# Antibody swaps against a Rap1a immunity protein domain

The binder covers a mostly helical surface of a Rap1a immunity protein domain-containing protein from Alphaproteobacteria, where aromatic side chains lie among acidic ones beside a loop bearing an arginine. The binder is an antibody Fv, numbered sequentially along each chain.

Target: MAALAMTSASAASATNLNAGYVLDKMNNDQMVSYVSGVVEGLAYARFLKDRPSEDGMNCFYGWYDKLDKQGWTKMEAWFRRHEDKPVGVLLHVLIKKECGE

Starting design: VH: EVHLLESGGNLVQPGGSLRLSCAASGFTFRLHAMSWVRQAPGKGLEWVSGVSALINLTDYADAVKGRFTITRDNSKNTLYLQMNSLRAEDTAIYYCAKMLFFLYLGWFKSWGQGTLVTVSS VL: DIQMTQSPSSLSASVGDRVTITCQASQDIYDRLAWYQQKPGKAPELRIYDASYLQTGVPSRFSGSGSGTDFTFTISSLQPEDIATYYCQQYAELPLTFGPGTKVDIK

A model of the two together, with the target as the first chain:
């Protein structure tokens, strides 16, 4: 849809899908879907590293559950301080702080 | 301990409807994708439908698209399968299955004991 | 859709025998394969995931191997409680599909 809108979206070429973009340009459904996808990827990578142990992956999912229940404010504040950084990096920093390597 | 308990299986005529339920406990229900898998008498296993965690994506096997609707109620830790326009070939034991990840593209970690649906004139 | 086949459709073996079941996918599924055991009158139970990883609590006599299109499930020393039908399942793409099953009996 946005990519099909050739005059505004394609010309601007907002190729930096960074934290600032998520905060300023995504609606809530887009943000939730995108962040959920990134968290799923990180949790899956942790599972691959740790399998057959599920402890690390479950910690990542628990972190996401708390974020969701808290209305995302901790993540949004973190993103606002680091608007030019990749979302995956920023989410991983928060998850690693709670769940370790 | 993960527990999955299916209910709602019954004898129904072709063209009829049923709603299956699966009560879940022993895990954080809202964080896991869930599926329905069925097994016709004396036959193998067939994936029917799945629903993702969190973003509520759903998908269906071709044989049931348009007739079956999977839903979940995270406040009740319950998975549902609404089955409409039932056909004889829908006769099967229907299993509720817990998946490990947010998405239903995966393997089935835990299974209920199943509920029997018989579609017969 | 990815079609899954299994061989043999059934087998009988003696207690202590090595049992081998194969599963083939109609296209590359990498390591996206699980194996289930279904005892008569019971629900299926996960035994192997990601082609070769044992689910927690599964006896070490069970093993899985393979990648791509050809996969093997092995019981190194068949026990009486292993009487069951065994199914493979791919999860490389939707719809999720199962093999037709291999029935294992004791002579």
């Amino acid at each position: 849809m946005a990519a099909l809108a050739m005059t505004s979206a394609s010309a601007a070429s907002a190729t930096n899908l960074n934290a600032g973009y998520v905060l300023d340009k995504m609606n809530n459904d887009q943000m939730v879907s995108y962040v959920s996808g990134v968290v799923e990827g990180l949790a899956y990578a942790r599972f691959l590293k740790d399998r057959p142990s599920e402890d690390g992956m479950n910690c990542f999912y628990g972190w996401y559950d708390k974020l969701d229940k808290q209305g995302w404010t901790k993540m949004e504040a973190w993103f606002r301080r680091h608007e030019d950084k990749p979302v995956g990096v920023l989410l991983h920093v928060l998850i690693k702080k709670e769940c370790g390597e | 301990e993960v527990h999955l308990l299916e209910s709602g299986g019954n004898l129904v005529q072709p063209g009829g409807s049923l709603r299956l339920s699966c009560a879940a406990s022993g895990f954080t229900f809202r964080l896991h994708a869930m599926s329905w898998v069925r097994q016709a008498p004396g036959k193998g296993l067939e994936w029917v439908s799945g629903v993702s965690a969190l973003i509520n994506l759903t998908d269906y096997a071709d044989a049931v698209k348009g007739r079956f609707t999977i839903t979940r109620d995270n406040s009740k830790n319950t998975l549902y399968l609404q089955m409409n326009s039932l056909r004889a070939e829908d006769t099967a034991i229907y299993y509720c299955a817990k998946m490990l990840f947010f998405l239903y593209l995966g393997w089935f970690k835990s299974w209920g004991q199943g509920t029997l649906v018989t579609v017969s004139s | 859709d990815i079609q899954m086949t299994q061989s043999p459709s059934s087998l009988s073996a003696s207690v202590g025998d090595r049992v081998t079941i194969t599963c083939q996918a109609s296209q590359d599924i990498y390591d996206r394969l699980a194996w289930y055991q279904q005892k008569p009158g019971k629900a299926p139970e996960l035994r192997i995931y990601d082609a070769s990883y044992l689910q927690t609590g599964v006896p070490s006599r069970f093993s899985g191997s393979g990648s791509g299109t050809d996969f093997t499930f092995t019981i190194s020393s068949l026990q009486p409680e292993d009487i069951a039908t065994y199914y493979c399942q791919q999860y490389a793409e939707l719809p999720l599909t199962f093999g037709p099953g291999t029935k294992v009996d004791i002579k």

All structures and binding effects here are computed rather than measured. Each variant is built from, and compared with, the best design so far, called the template.

## Heavy Arg30 to Lys, Leu31 to Met, Phe102 to His and Lys109 to His

These swaps keep predicted affinity near the template's baseline. Heavy Lys30 preserves the salt bridges to target Asp65 and Asp68, and heavy Met31 stays against target Tyr61. Heavy His102 gives up target Tyr61 but hydrogen-bonds to target Glu40, while heavy His109 replaces a salt bridge to target Glu54 with a hydrogen bond. Gains and losses may cancel, and the template stays.

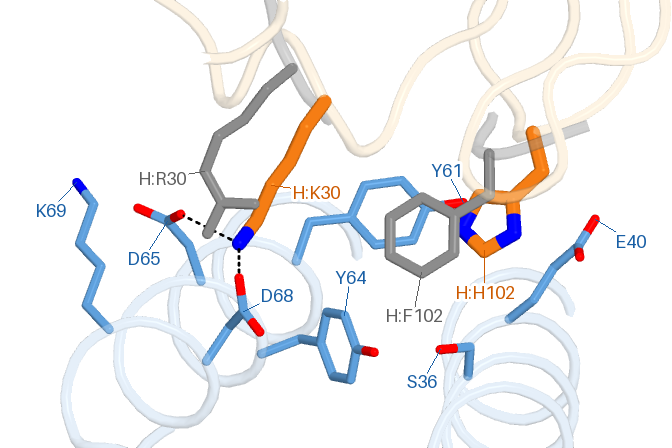
Heavy Arg30 to Lys and Phe102 to His near target Glu40, Tyr61, Asp65 and Asp68, with old side chains gray, new ones orange and target residues blue. The close-ups each come from a single predicted structure, whose polar contacts are dashed; the discussion ignores those that don't recur across predictions.

## Heavy Thr28 to Leu, Leu31 to Ser, Phe101 to Gly and Phe102 to Tyr

The computed call on binding is favorable. Heavy Leu28 reaches target Tyr61 and Asp65, where threonine has no lasting contact, and the smaller heavy Ser31 still meets Tyr61. Heavy Gly101 sheds the ring's packing against target Tyr44, Phe47 and Met57. The pose shifts, with heavy Tyr102 on target Gly41 and Tyr44, and heavy Leu54 gaining target Val39, Glu40 and Tyr61. Less bulk may let the loops settle differently, though no swap is isolated. All four carry forward.

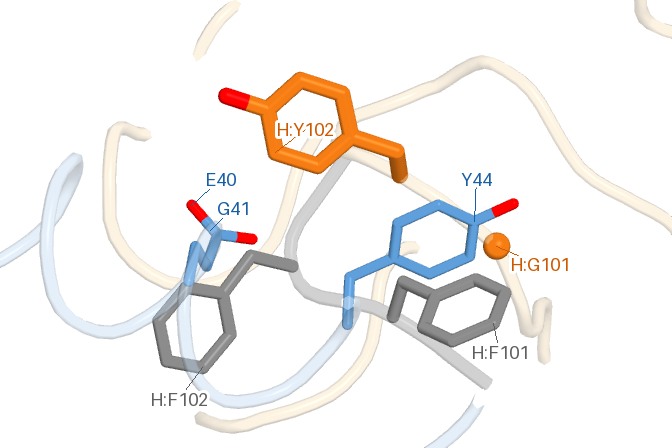
Heavy Phe102 to Tyr and Phe101 to Gly near target Glu40, Gly41 and Tyr44, with the old binder laid onto the new pose.

## Heavy His32 to Phe, Ala53 to Gly and Leu103 to Arg

In the model, this set appears to boost binding. Heavy His32 only grazes target Asn58, whereas phenylalanine lies against the hydrophobic side chains of target Met57 and Tyr61. Heavy Arg103 turns a packing contact with target Glu40 into a salt bridge. Heavy Gly53, like alanine, hardly reaches that glutamate, but nearby heavy Ile55 gains a backbone hydrogen bond to it. The three swaps enter the template together.

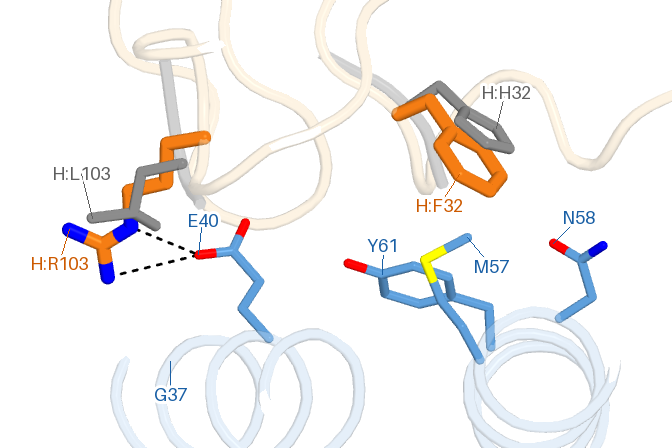
Heavy His32 to Phe and Leu103 to Arg with target Glu40, Met57, Asn58 and Tyr61.

## Light Arg32 to Trp

Light Arg32 to Trp is likely neutral for predicted binding. The arginine in CDR-L1 hydrogen-bonds to target Tyr44, while tryptophan finds no stable partner, which suggests that the bond contributes little. The template keeps arginine.

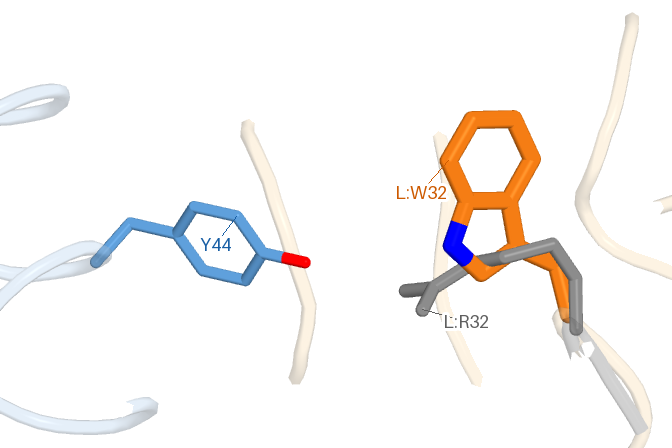
Light Arg32 to Trp beside target Tyr44.

## Heavy Ser31 to Thr, Leu54 to Asn and Arg103 to Asn

If tested, this variant is expected to come out far behind the template. Heavy Leu54 spans target Ser36, Val39, Glu40, Tyr61 and Tyr64, but asparagine retains only Tyr64, probably because a polar amide suits this partly hydrophobic patch poorly. Heavy Asn103 loses the salt bridge to target Glu40, and heavy Ile55 loses packing too. Heavy Thr31 stays on target Tyr61. None of the swaps is kept.

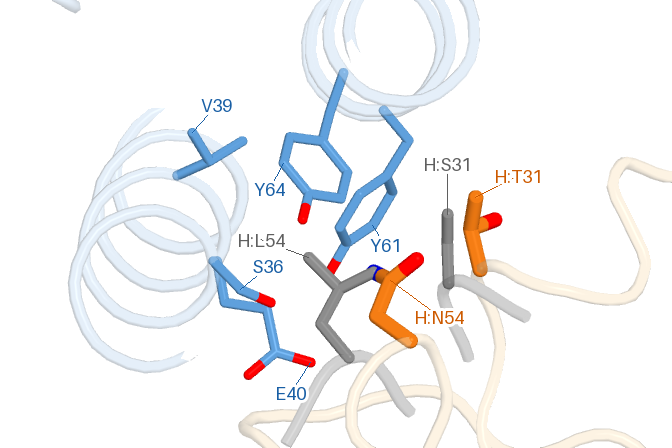
Heavy Leu54 to Asn and Ser31 to Thr with target Val39, Glu40, Tyr61 and Tyr64.

## Heavy Leu28 to Thr and Arg103 to Leu, light Arg32 to Gln and Glu93 to Ser

With the template as the baseline, these swaps lower predicted affinity. Heavy Thr28 loses target Tyr61, and heavy Leu103 touches target Glu40 without pairing with its charge. Light Gln32 drops the hydrogen bond to target Tyr44, while light position 93 has no lasting contact either way. Several small losses may add up, and the template is unchanged.

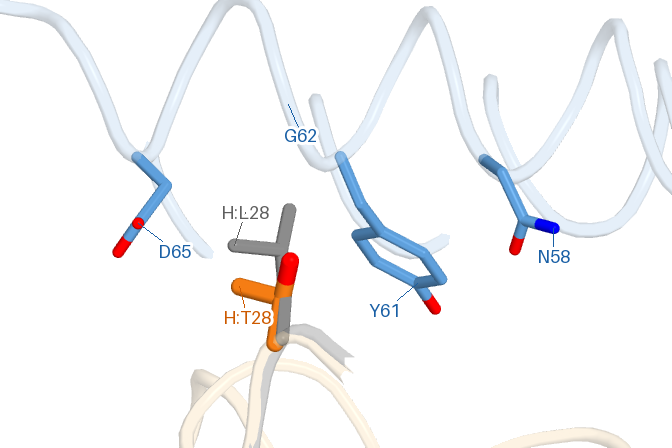
Heavy Leu28 to Thr near target Asn58, Tyr61, Gly62 and Asp65.

## Heavy Ser31 to Leu and Lys109 to Ser, light Arg32 to Trp

The predicted effect on binding is strongly unfavorable. Heavy Leu31 adds a contact with target Tyr64, but heavy Leu54 loses target Val39, Tyr61 and its backbone hydrogen bond to Glu40. Heavy Ser109 gives up the salt bridge to target Glu54. Since light Trp32 is neutral alone, the heavy swaps are the likelier cause. The variant is set aside.

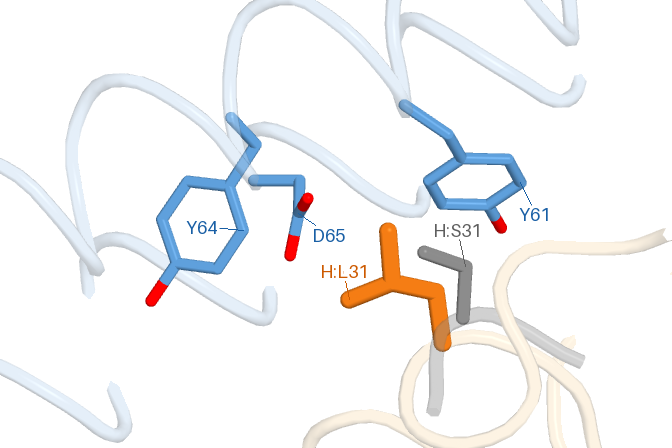
Heavy Ser31 to Leu with target Tyr61, Tyr64 and Asp65.

## Heavy Leu100 to Arg, Gly101 to Val and Tyr102 to Arg, light Thr56 to Asp

As modelled, this combination appears to compromise binding severely. In the template, heavy Leu100 rests on target Glu54 and Met57 and heavy Tyr102 on target Tyr44, while the other two positions only brush the surface. The variant cannot be placed reliably, so its contacts are unknown. Added charge and bulk in CDR-H3 may disrupt the fit. Nothing carries forward.

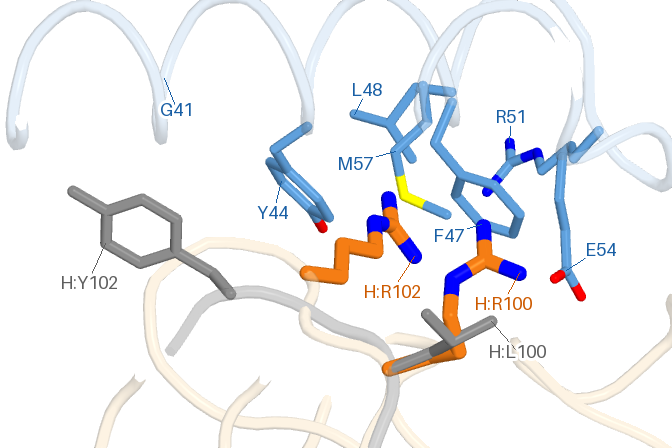
Heavy Tyr102 to Arg and Leu100 to Arg, laid onto the template's pose, near target Tyr44, Phe47, Glu54 and Met57.

## Heavy Arg30 to Lys, Tyr102 to Phe and Arg103 to Leu

Relative to the template, these swaps are likely neutral for modelled binding. Heavy Lys30 keeps the salt bridges to target Asp65 and Asp68. Heavy Leu103 loses the one to target Glu40, but heavy Phe102 spreads from target Tyr44 onto Glu40 and Gly41. Either that packing compensates or the lost bridge is worth little. The template stands.

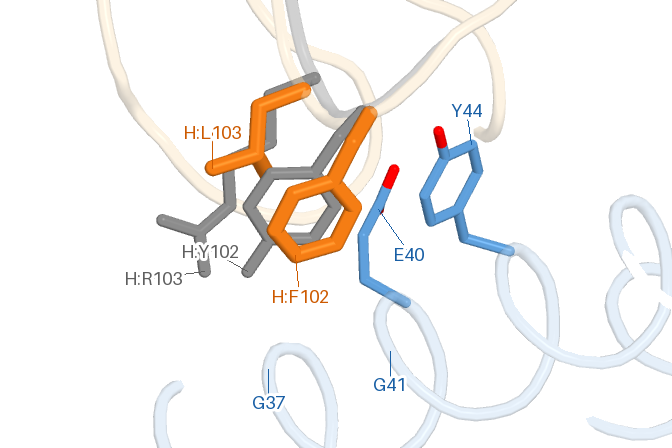
Heavy Tyr102 to Phe and Arg103 to Leu with target Glu40, Gly41 and Tyr44.

## Heavy Ser31 to Leu

Tested alone, heavy Ser31 to Leu is predicted to fall far behind the template. Both side chains meet target Tyr61, but with leucine, heavy Leu28 loses that ring, heavy Phe32 loses target Met57, and heavy Leu54 loses its backbone hydrogen bond to target Glu40. Although the starting design has leucine here, the rearranged interface seems to lack room for it. Serine stays.

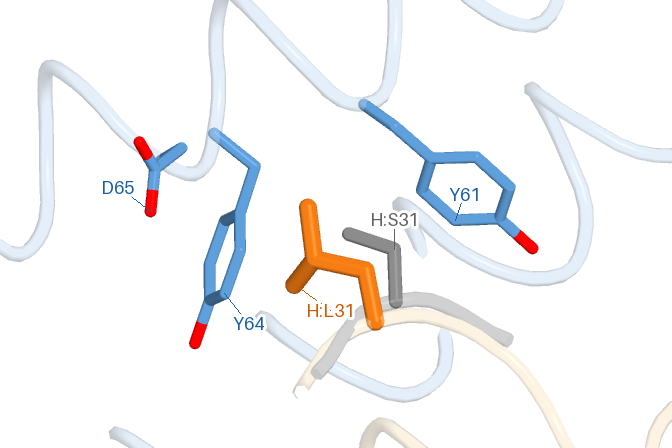
Heavy Ser31 to Leu beside target Tyr61, Tyr64 and Asp65.

## Heavy Leu28 to Met, Leu54 to Asn, Tyr102 to Lys and Arg103 to Lys

These swaps drop predicted affinity far below the template's. They alter the partners of target Tyr61, Val39, Tyr44 and Glu40 at once, and no dependable pose emerges to explain the loss. Heavy Asn54 again appears in a much weaker variant, though again with other swaps. All four are discarded.

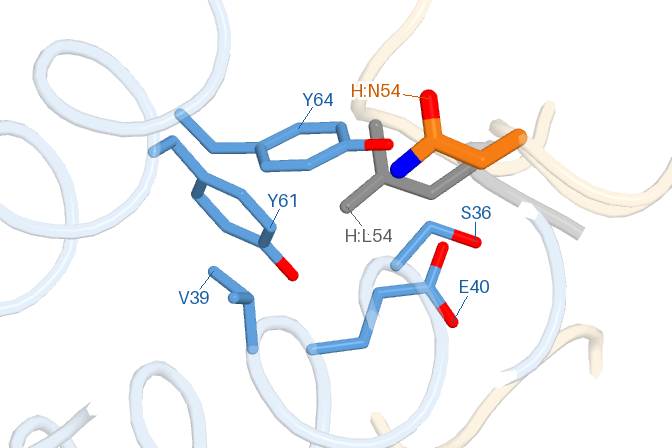
Heavy Leu54 to Asn among target Ser36, Val39, Glu40, Tyr61 and Tyr64.

## Heavy Asn56 to Gly

For heavy Asn56 to Gly, the computed call is neutral. Neither residue at this CDR-H2 position holds a target contact, and neighboring heavy Ile55 loses target Ser33 at no evident cost. Asparagine remains in the template.

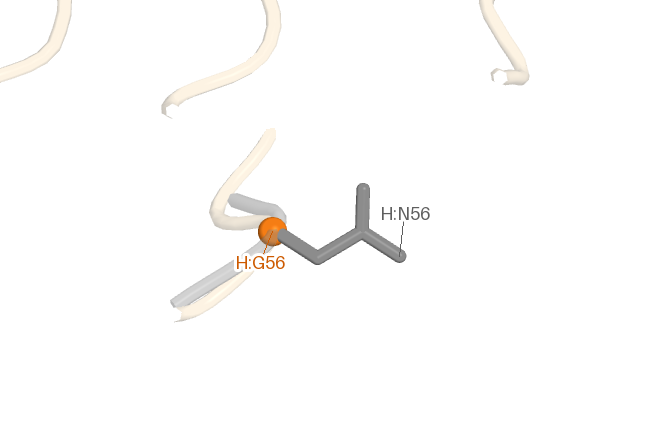
Heavy Asn56 to Gly, with no target residue close enough to draw.

## Heavy Gly53 to Leu, light Tyr49 to Phe and Tyr53 to Phe

In the prediction, this set appears to weaken binding greatly. Heavy Leu53 reaches target Glu40 and Tyr61, but heavy Phe32 comes off target Met57 and Tyr61, and heavy Leu54 off target Val39, which suggests crowding. Light Phe49 extends from target Phe47 to Arg51 and Pro52, while light Phe53 lacks the hydroxyl to hydrogen-bond with target Arg51. Either chain could be responsible, and no swap is kept.

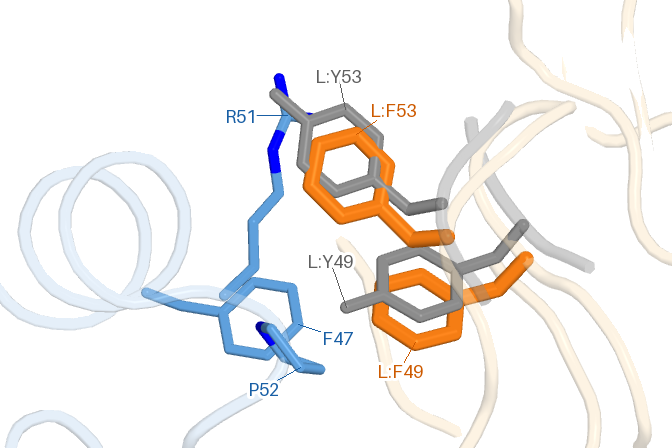
Light Tyr49 to Phe and Tyr53 to Phe with target Phe47, Arg51 and Pro52.

## Heavy Tyr104 to Leu

Heavy Tyr104 to Leu is likely beneficial for predicted binding. Neither side chain steadily touches the target. Heavy Arg103 gains packing against target Glu40, yet heavy Leu54 and Ile55 lose their backbone hydrogen bonds to it, and heavy Leu28 leaves target Asp65. These contacts do not explain the gain. The swap joins the template.

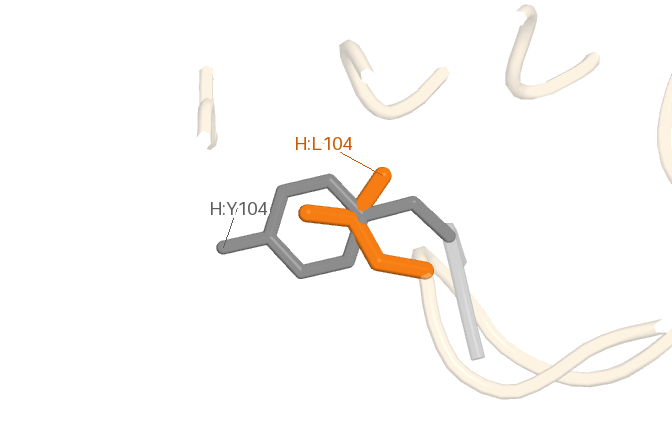
Heavy Tyr104 to Leu, with no target residue within drawing range.

## Heavy Arg30 to Val, Ser31 to Met and Leu54 to Val, light Tyr53 to Glu

If tested, this variant is expected to trail the template widely. Its placement is uncertain, so any explanation rests on chemistry. Heavy Val30 cannot keep the salt bridge to target Asp65, heavy Met31 adds bulk by target Tyr61, and heavy Val54 has less reach than leucine. Light Glu53 could pair with target Arg51 but removes the ring lying against it. The template stays.

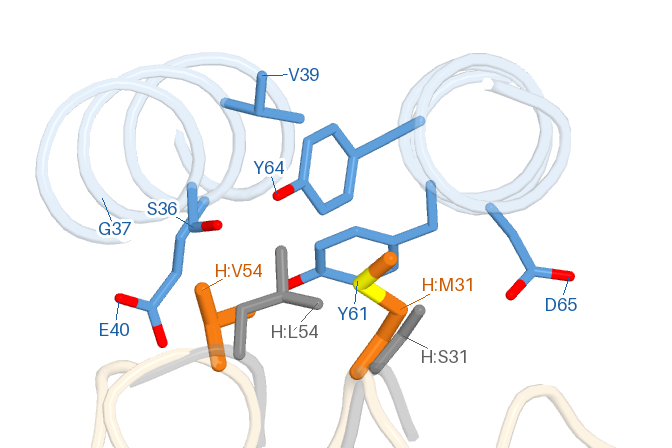
Heavy Leu54 to Val and Ser31 to Met near target Val39, Glu40, Tyr61 and Tyr64.

## The swaps carried forward

The best design carries heavy Leu28, Ser31, Phe32, Gly53, Gly101, Tyr102, Arg103 and Leu104, with the light chain unchanged. It is predicted to bind far better than the start, through a confidently modelled interface.

Final design: VH: EVHLLESGGNLVQPGGSLRLSCAASGFLFRSFAMSWVRQAPGKGLEWVSGVSGLINLTDYADAVKGRFTITRDNSKNTLYLQMNSLRAEDTAIYYCAKMLGYRLLGWFKSWGQGTLVTVSS VL: DIQMTQSPSSLSASVGDRVTITCQASQDIYDRLAWYQQKPGKAPELRIYDASYLQTGVPSRFSGSGSGTDFTFTISSLQPEDIATYYCQQYAELPLTFGPGTKVDIK

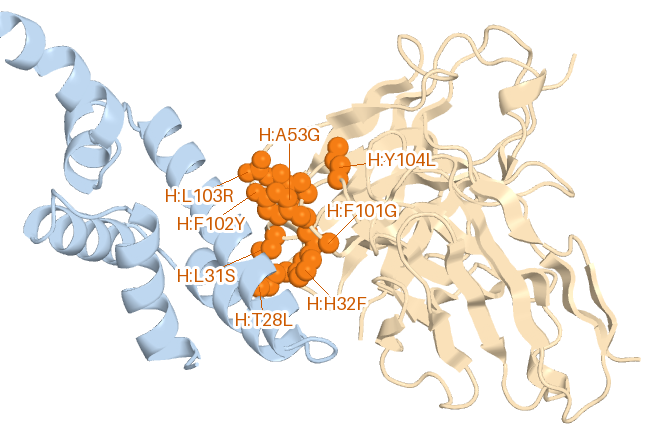
The final complex, with the target pale blue, the binder pale orange and side chains that differ from the start as orange spheres.

## What this target wants from a binder

The predictions favor hydrophobic side chains around target Tyr61, supplied by heavy Leu28, Phe32 and Leu54, with a small residue at heavy 31 and perhaps at heavy 53 and 101. They also favor leucine over tyrosine at heavy 104, for unclear reasons.

In the preferred model, an aromatic ring at heavy 102 covers target Tyr44, while heavy Trp107 and light Tyr49 cover target Phe47. Positive side chains at heavy 30, 103 and 109 meet target Asp65, Glu40 and Glu54 respectively, although no single bridge is shown to be essential. Light Asp50 and Tyr53 hold target Arg51.

The clearest thing to avoid in this pose is leucine at heavy 31. Combined swaps also argue, less firmly, against a polar or shorter residue at heavy 54, bulk at heavy 53, and arginine or lysine at heavy 102.